Mutating an antibody Fv against an antibiotic biosynthesis monooxygenase

The target is an antibiotic biosynthesis monooxygenase from the Bacteroidota/Chlorobiota group.

Target sequence: MKQIFIDQFIVPAIAQQEFKERMKVNRDFIKKLDGFVEDKAYERHDERGNLICITTAIWENEYVLQKAKEAVQQLYQQQGFDMKAMLQRLHISMERNTYQAITD

Starting binder, with VH and VL each numbered sequentially: VH: EVKLLESGGGLVQPGGSLKLSCAASGFPFSKSWMNWVRQAPGKGLEWIGEIYKDGSIINYTPSLKDKFIISRDNAKNTLYLQMIKVRSEDTALYYCVRIIFKTAEFESWGQGTLVTVSA VL: QAVVTQESALTTSPGETVTLTCRSSTGAGAGRLLANWVQEKPDHLFTGLIGGTSNRVPGVPARFSGSLIGDKAALTITGAQTEDEAIYFCALYSNSQWVFGGGTKLTVL

Predicted complex (target, then binder):
Amino acid sequence: MKQIFIDQFIVPAIAQQEFKERMKVNRDFIKKLDGFVEDKAYERHDERGNLICITTAIWENEYVLQKAKEAVQQLYQQQGFDMKAMLQRLHISMERNTYQAITD
Amino acid sequence: EVKLLESGGGLVQPGGSLKLSCAASGFPFSKSWMNWVRQAPGKGLEWIGEIYKDGSIINYTPSLKDKFIISRDNAKNTLYLQMIKVRSEDTALYYCVRIIFKTAEFESWGQGTLVTVSA
Amino acid sequence: QAVVTQESALTTSPGETVTLTCRSSTGAGAGRLLANWVQEKPDHLFTGLIGGTSNRVPGVPARFSGSLIGDKAALTITGAQTEDEAIYFCALYSNSQWVFGGGTKLTVL
Repeated sequence: MKQIFIDQFIVPAIAQQEFKERMKVNRDFIKKLDGFVEDKAYERHDERGNLICITTAIWENEYVLQKAKEAVQQLYQQQGFDMKAMLQRLHISMERNTYQAITD
Repeated sequence: EVKLLESGGGLVQPGGSLKLSCAASGFPFSKSWMNWVRQAPGKGLEWIGEIYKDGSIINYTPSLKDKFIISRDNAKNTLYLQMIKVRSEDTALYYCVRIIFKTAEFESWGQGTLVTVSA
Repeated sequence: QAVVTQESALTTSPGETVTLTCRSSTGAGAGRLLANWVQEKPDHLFTGLIGGTSNRVPGVPARFSGSLIGDKAALTITGAQTEDEAIYFCALYSNSQWVFGGGTKLTVL
């Protein structure tokens, strides 16, 4: 069953450029992974000037989604990158969930 | 035609070591996730672990992590299982298994190689 | 660690429909079960039947189908044949692991 991986980020104004640079790196990487179906990214700004960003990525099944998560973690290790540390330093909040499509 | 041929089984004493091989042909081995599975006599199947297509990621059943080392040589189309400090409960048929990532199928199974651990 | 539970034995007759089930002790929801079904015939001949819960391996007869029923993965054999007498294992995927059930011995009389 296809897996829909959805992140929501709330990004302070000062953090937006660094956030978008990391998002591009991640999105370019996952598009090359086996079992990738598609991704989309959406944005708005709230009344305080925060960027509210939603990313969606669709994977063929839970197996390839798990393999993609492992591959991204290996990429982070190779780059010396720590996602949790970046989110904390930049005061970015993230909510991450996985969904299945509602069938009619 | 997909073929998986396990070899390297045999009699080994407790505390010994043994390295099993699986020769693969008929599919793009270097693009495939590979698995080891075993079946002890009169018992069911036990998944040992998996290895990513380039060997960079290896996952094991947690209780088996310190007993086995999975590796691969993509130039030789060969999957390996190194067995460490074997015990009598490691007596089993050992199978290599190809998984199809798009469908998550255990599509192709080898015939197995028998490891017998006895004093 | 998760335990995967299958019926130990089932009996059916040629031409009947039989359903084998597979459940995780961790109670994964129906939409999250990723299952494989494997057939064992004498002696130790393993054939993949179903992967990705419902994807039939190429060459597997159409009478074999996989599905989710409630909190269980299911293998249904529609119109069982005498050559379907075998042991059927399921494996469920979770936390970068496959866990096999104990197998169901299907007898076709």

All structures and binding effects here are computed rather than measured, so they may be mistaken.

1. Problem: VH Ile57 rests against target Glu70, and VL Tyr93 against target Tyr63 and Gln66, all helical target residues. What do VH I57V and VL Y93Q do? Solution: They are predicted to impair binding greatly, and no reliable pose emerges. Losing the aromatic ring beside target Tyr63 is a plausible cause, although neither mutation is tested alone.

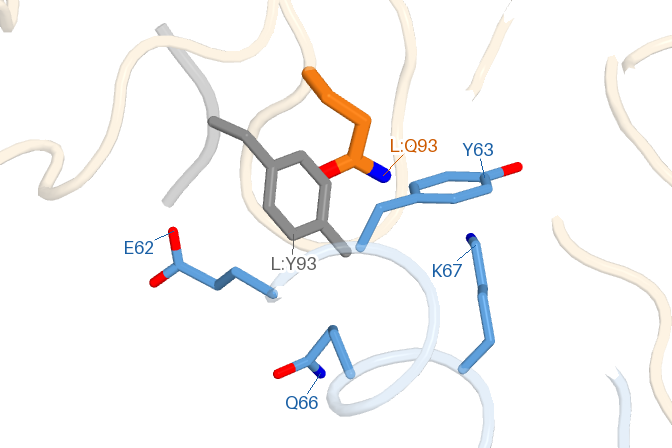
VL Y93Q, with the old side chain gray, the new one orange, and target Glu62, Tyr63, Gln66 and Lys67 blue. Each close-up shows one of several predicted models, with close polar atoms joined by dashes; the discussion ignores those that don't recur across predictions.

2. Problem: VH Phe101 in CDR-H3 touches target Asp34, Tyr63 and Val64, while VL Tyr93 in CDR-L3 meets target Tyr63 and Gln66. How do VH F101I and VL Y93F fare? Solution: This candidate is predicted to improve binding and becomes the running best. Both positions keep their partners. VH Tyr52 gains a hydrogen bond to the backbone of target Lys67, and VL Ser96 loses one to target Glu70. Trimming bulk while preserving hydrophobic contact may let the loops settle better.

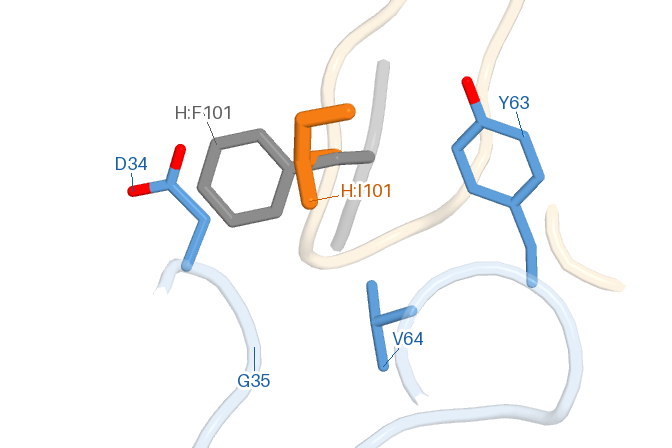
VH F101I beside target Asp34, Gly35, Tyr63 and Val64.

3. Problem: VH Glu50 hydrogen-bonds to target Tyr63 and forms a salt bridge with target Lys67, but lies near the like-charged target Glu70. VL Gly31 grazes target Met1 and Gln100. What follows from VH E50T and VL G31A? Solution: The prediction is severely impaired binding, with no dependable pose. Short, neutral threonine cannot form the salt bridge, which probably outweighs any relief from repulsion.

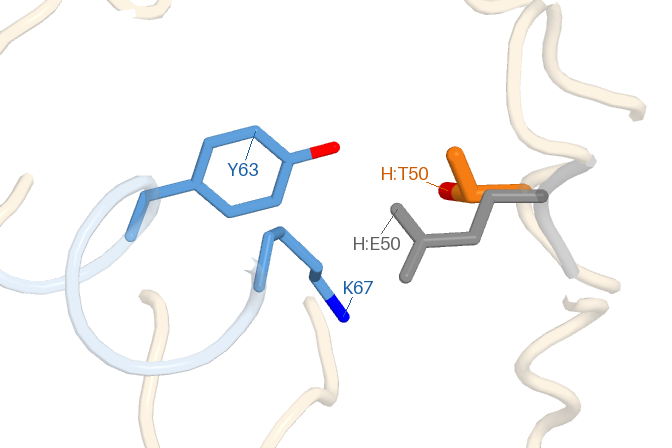
VH E50T laid onto the earlier pose, with target Tyr63 and Lys67.

4. Problem: VL Leu34 contacts target Tyr63, and VL Ser96 hydrogen-bonds to target Gln66. What is expected of VL L34V and VL S96N? Solution: Together they are predicted to improve binding, and both are carried forward. VL Val34 touches target Glu62 and Tyr63, VL Asn96 hydrogen-bonds to target Lys67 and Glu70, and VL Gly31 gains a backbone hydrogen bond to target Gln3. The amide may reach along this charged helix better than serine's hydroxyl.

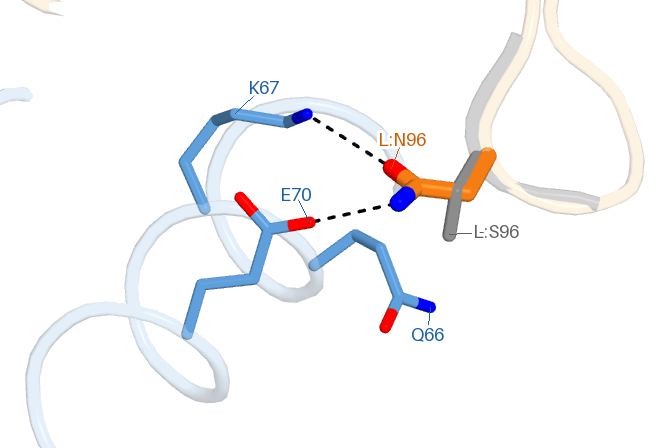
VL S96N with target Gln66, Lys67 and Glu70.

5. Problem: VH Ile101 lies against target Asp34 and Tyr63, and VL Arg32 forms a salt bridge with target Glu62. What happens with VH I101F and VL R32I? Solution: The pair is predicted to impair binding. The pose changes, placing VH Phe101 against target Phe29, Lys32 and Leu33, while VL Ile32 merely brushes target Gln78. Since phenylalanine fits the starting pose, the lost charge pair is the likelier cause.

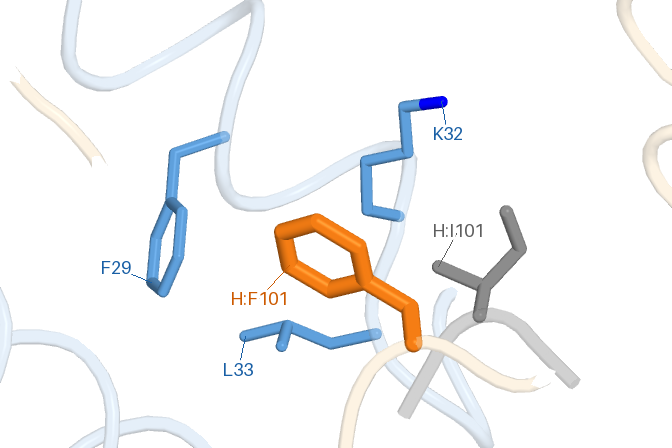
VH I101F near target Phe29, Lys32 and Leu33, with the old binder laid onto the new pose.

6. Problem: VH Ile99 touches target Tyr63, and VL Arg32 pairs with target Glu62. How do VH I99V and VL R32Y compare with the running best? Solution: Impaired binding is predicted. Both positions retain their partners, but tyrosine supplies contact without charge, again suggesting that the salt bridge matters. VH Ser56 also loses a hydrogen bond to target Gln74.

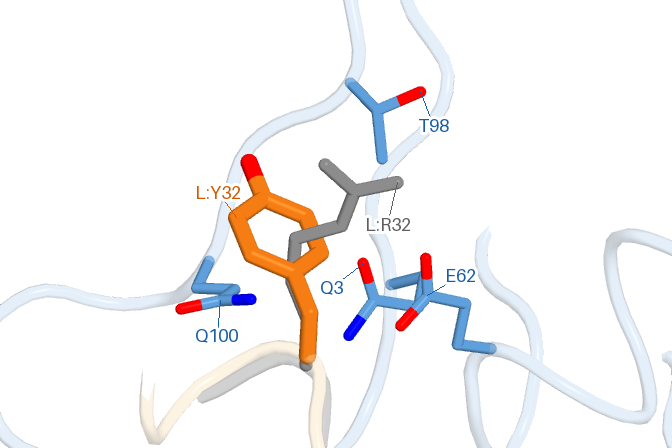
VL R32Y among target Gln3, Glu62, Thr98 and Gln100.

7. Problem: VH Tyr52 now lacks a consistent target contact, VH Ile99 meets target Tyr63, and the VL Gly31 backbone bonds to target Gln3. What do VH Y52N, VH I99L and VL G31D do? Solution: They are predicted to leave binding about unchanged, so the running best stands. VH Asn52 stays unengaged, VH Leu99 still meets target Tyr63, and VL Asp31 keeps the backbone bond while reaching target Gln100. Preserving the main contacts may explain the tie.

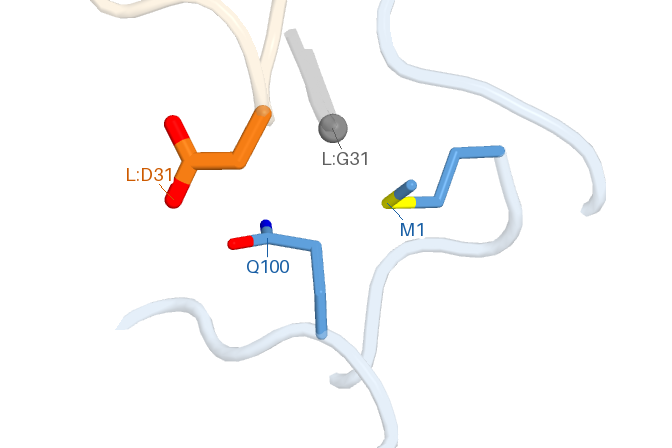
VL G31D beside target Met1 and Gln100.

8. Problem: VL Arg32 pairs with target Glu62, VL Phe93 covers target Tyr63 and Gln66, and VL Asn96 bonds to target Lys67 and Glu70. What comes of VL R32L, F93V and N96T? Solution: These mutations are predicted to impair binding sharply. VL Leu32 touches target Glu62 without a salt bridge, VL Val93 retains only target Tyr63, and VL Thr96 skims target Gln66 and Glu70. VH Glu50 also loses its bond to target Tyr63. Several polar losses probably add up.

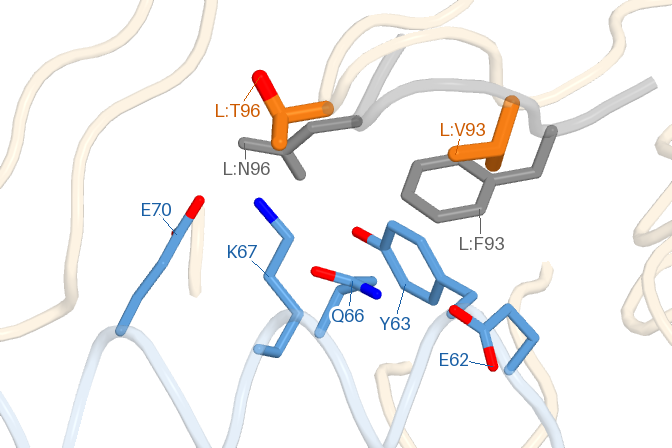
VL F93V and N96T with target Glu62, Tyr63, Gln66, Lys67 and Glu70.

9. Problem: VH Asn59 hydrogen-bonds to target Glu70, while VH Ile99 and Ala104 adjoin target Tyr63. How does a candidate with VH N59T, I99T and A104P fare? Solution: It is predicted to impair binding. VH Thr59 and Pro104 preserve their contacts, but VH Thr99 scarcely reaches target Tyr63. Thinner hydrophobic cover on that ring may be responsible, though proline could also constrain the loop.

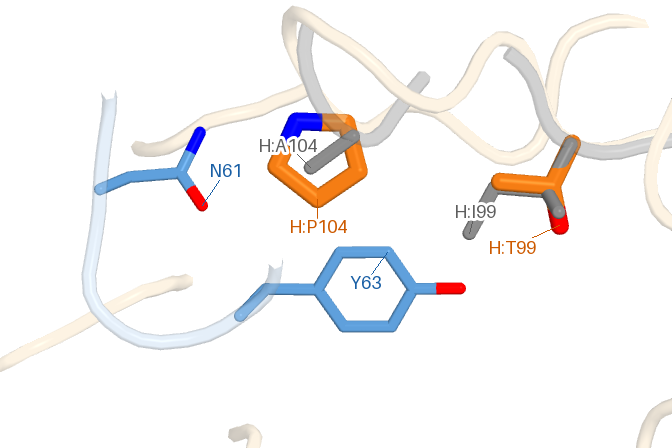
VH A104P and I99T near target Asn61 and Tyr63.

10. Problem: VH Ile57 touches target Glu70 and Gln74, VL Val34 touches target Glu62 and Tyr63, and VL Asn96 bonds to target Lys67 and Glu70. What about VH I57L with VL V34F and N96S? Solution: A large impairment of binding is predicted. VH Leu57 loses target Gln74, VL Phe34 adds target Asn61, and VL Ser96 bonds to target Gln66 instead of Lys67. Hydrogen bonds to target Gln3, Tyr63 and Gln74 disappear elsewhere, suggesting that the bulky ring may nudge the interface out of alignment.

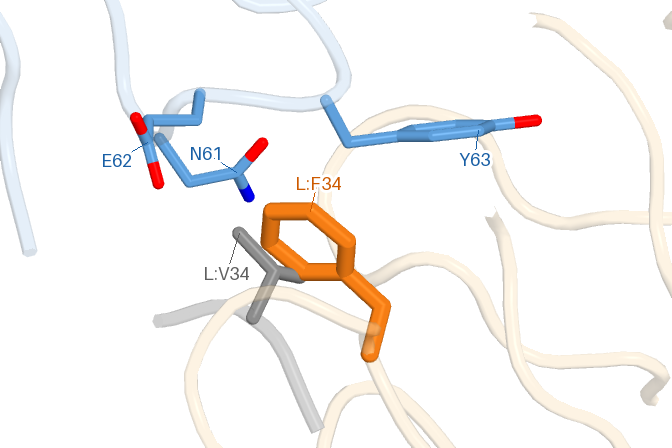
VL V34F beside target Asn61, Glu62 and Tyr63.

11. Problem: VH Lys53 grazes target Asp34, VH Asn59 bonds to target Glu70, and VL Val34 meets target Glu62 and Tyr63. What results from VH K53H, VH N59F and VL V34G? Solution: The trio is predicted to impair binding greatly. Without a trustworthy pose the cause is uncertain, but phenylalanine cannot replace the amide's hydrogen bond, and glycine removes a contacting side chain.

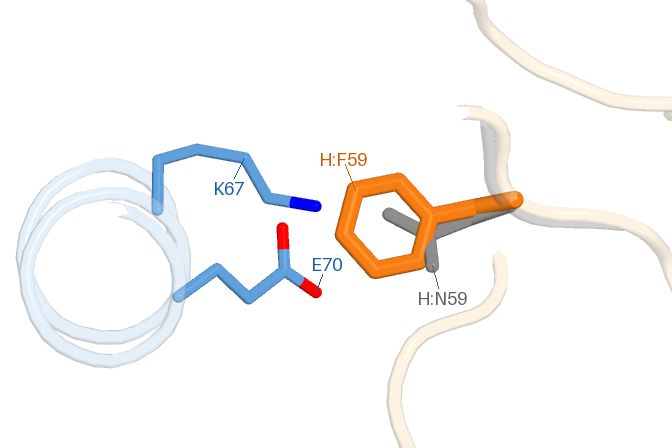
VH N59F laid onto the earlier pose, with target Lys67 and Glu70.

12. Problem: VH Tyr52 and Glu105 have no persistent target contact, and VH Ile99 touches target Tyr63. What do VH Y52N, I99L and E105R do? Solution: This combination is predicted to improve binding and becomes the running best. VH Leu99 keeps its partner, VH Asn52 and Arg105 gain none, and two VH residues lose contacts with target Gln74, so contacts do not explain the gain. Candidate 7 shares the first two mutations, which suggests that VH E105R helps, perhaps electrostatically, or that VL G31D masks a benefit there.

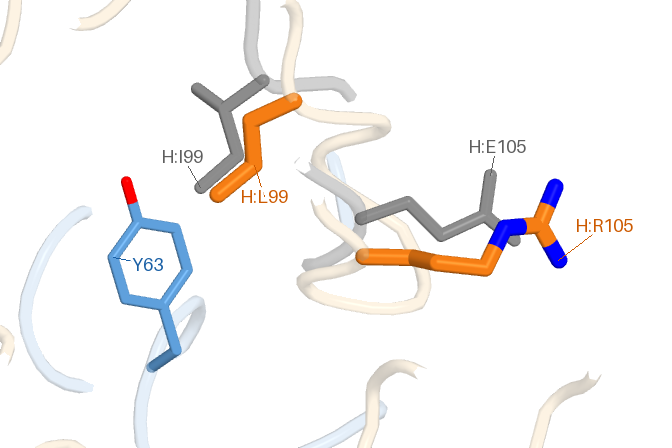
VH I99L and E105R with target Tyr63.

13. Problem: VH Leu99 rests on target Tyr63, and the VL Gly31 backbone bonds to target Gln3. How do VH L99E and VL G31L fare? Solution: They are predicted to impair binding. VH Glu99 adds a hydrogen bond to target Tyr63 and VL Leu31 reaches target Met1 and Gln100, but VH Ile101 loses target Val64. Partly burying a carboxylate may cost more than the new bond returns.

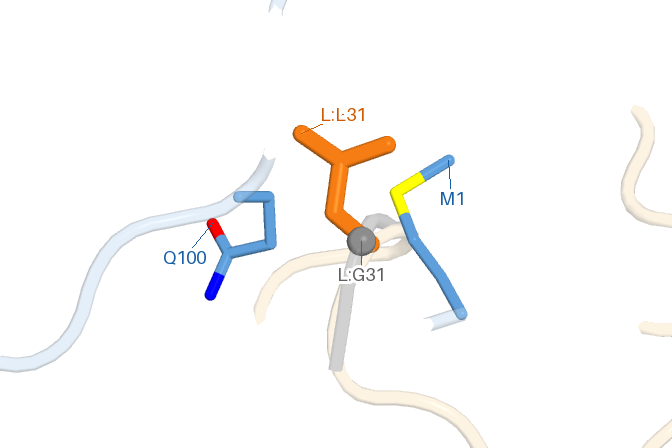
VL G31L near target Met1 and Gln100.

14. Problem: VH Glu50 bonds to target Tyr63 and Lys67, and VH Ile101 contacts target Asp34, Tyr63 and Val64. What follows from VH E50P and I101F? Solution: Binding is predicted to be heavily impaired. VH Pro50 makes no lasting contact, while VH Phe101 adds target Lys67. The salt bridge from VH Lys53 to target Asp34 and the bond from VH Asn59 to target Glu70 also vanish. As in candidate 3, losing the glutamate is a likely cause.

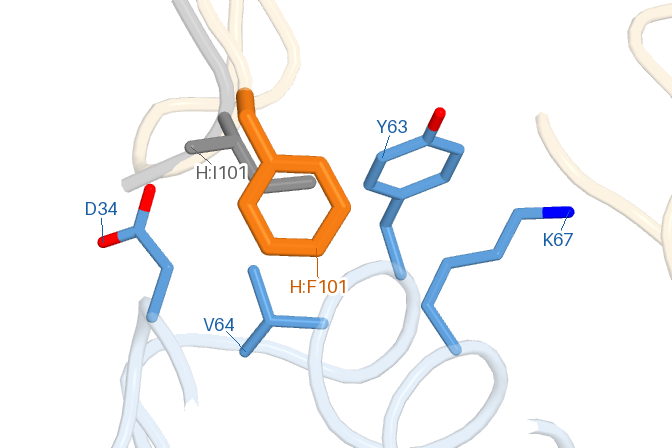
VH I101F among target Asp34, Tyr63, Val64 and Lys67.

15. Problem: VH Ile57 touches target Glu70, VH Ile101 touches target Asp34, Tyr63 and Val64, and VL Phe93 touches target Tyr63 and Gln66. What is expected of VH I57L, VH I101V and VL F93W? Solution: The candidate is predicted to impair binding. VH Leu57 adds target Gln74, VH Val101 keeps only target Asp34, and VL Trp93 trades target Gln66 for Glu62 and Lys67. Valine may be too short here, or tryptophan too large.

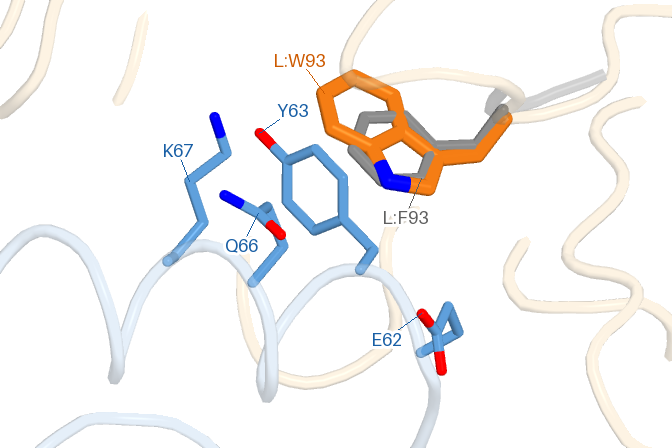
VL F93W with target Glu62, Tyr63, Gln66 and Lys67.

Candidate 12 is the overall best and is predicted to improve binding greatly over the start. It carries VH Y52N, I99L, F101I and E105R with VL L34V, Y93F and S96N.

Final sequence: VH: EVKLLESGGGLVQPGGSLKLSCAASGFPFSKSWMNWVRQAPGKGLEWIGEINKDGSIINYTPSLKDKFIISRDNAKNTLYLQMIKVRSEDTALYYCVRLIIKTARFESWGQGTLVTVSA VL: QAVVTQESALTTSPGETVTLTCRSSTGAGAGRLVANWVQEKPDHLFTGLIGGTSNRVPGVPARFSGSLIGDKAALTITGAQTEDEAIYFCALFSNNQWVFGGGTKLTVL

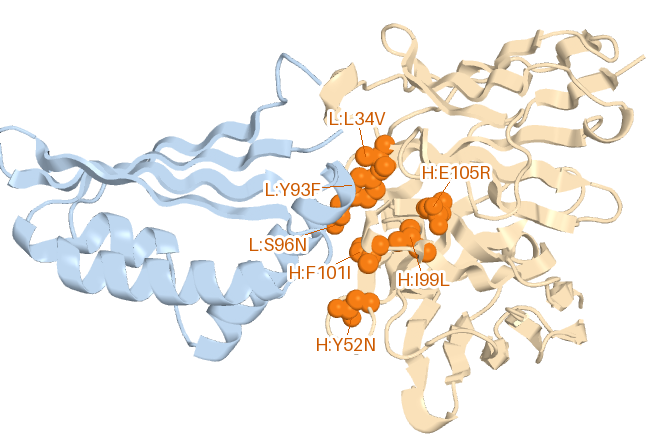
The final complex, with the target pale blue, the binder pale orange, and side chains that differ from the start as orange spheres.

The predictions favor a hydrophobic surround for target Tyr63, built from medium-sized aliphatic VH Leu99 and Ile101, small VH Ala104, and aromatic VL Phe93 and Trp98, with compact VL Val34 nearby. Around it they favor complementary charges: VH Glu50 for target Lys67, VL Arg32 for target Glu62, and VH Lys53 for target Asp34. The amides of VH Asn59 and VL Asn96 supply hydrogen bonds to target Glu70.

Because every candidate combines mutations, rules for single positions remain inferences. With that limit, the predictions argue against removing the charge at VH 50 or VL 32, placing a polar side chain at VH 99, dropping the ring at VL 93, shortening VL Asn96, or using either glycine or a bulky ring at VL 34.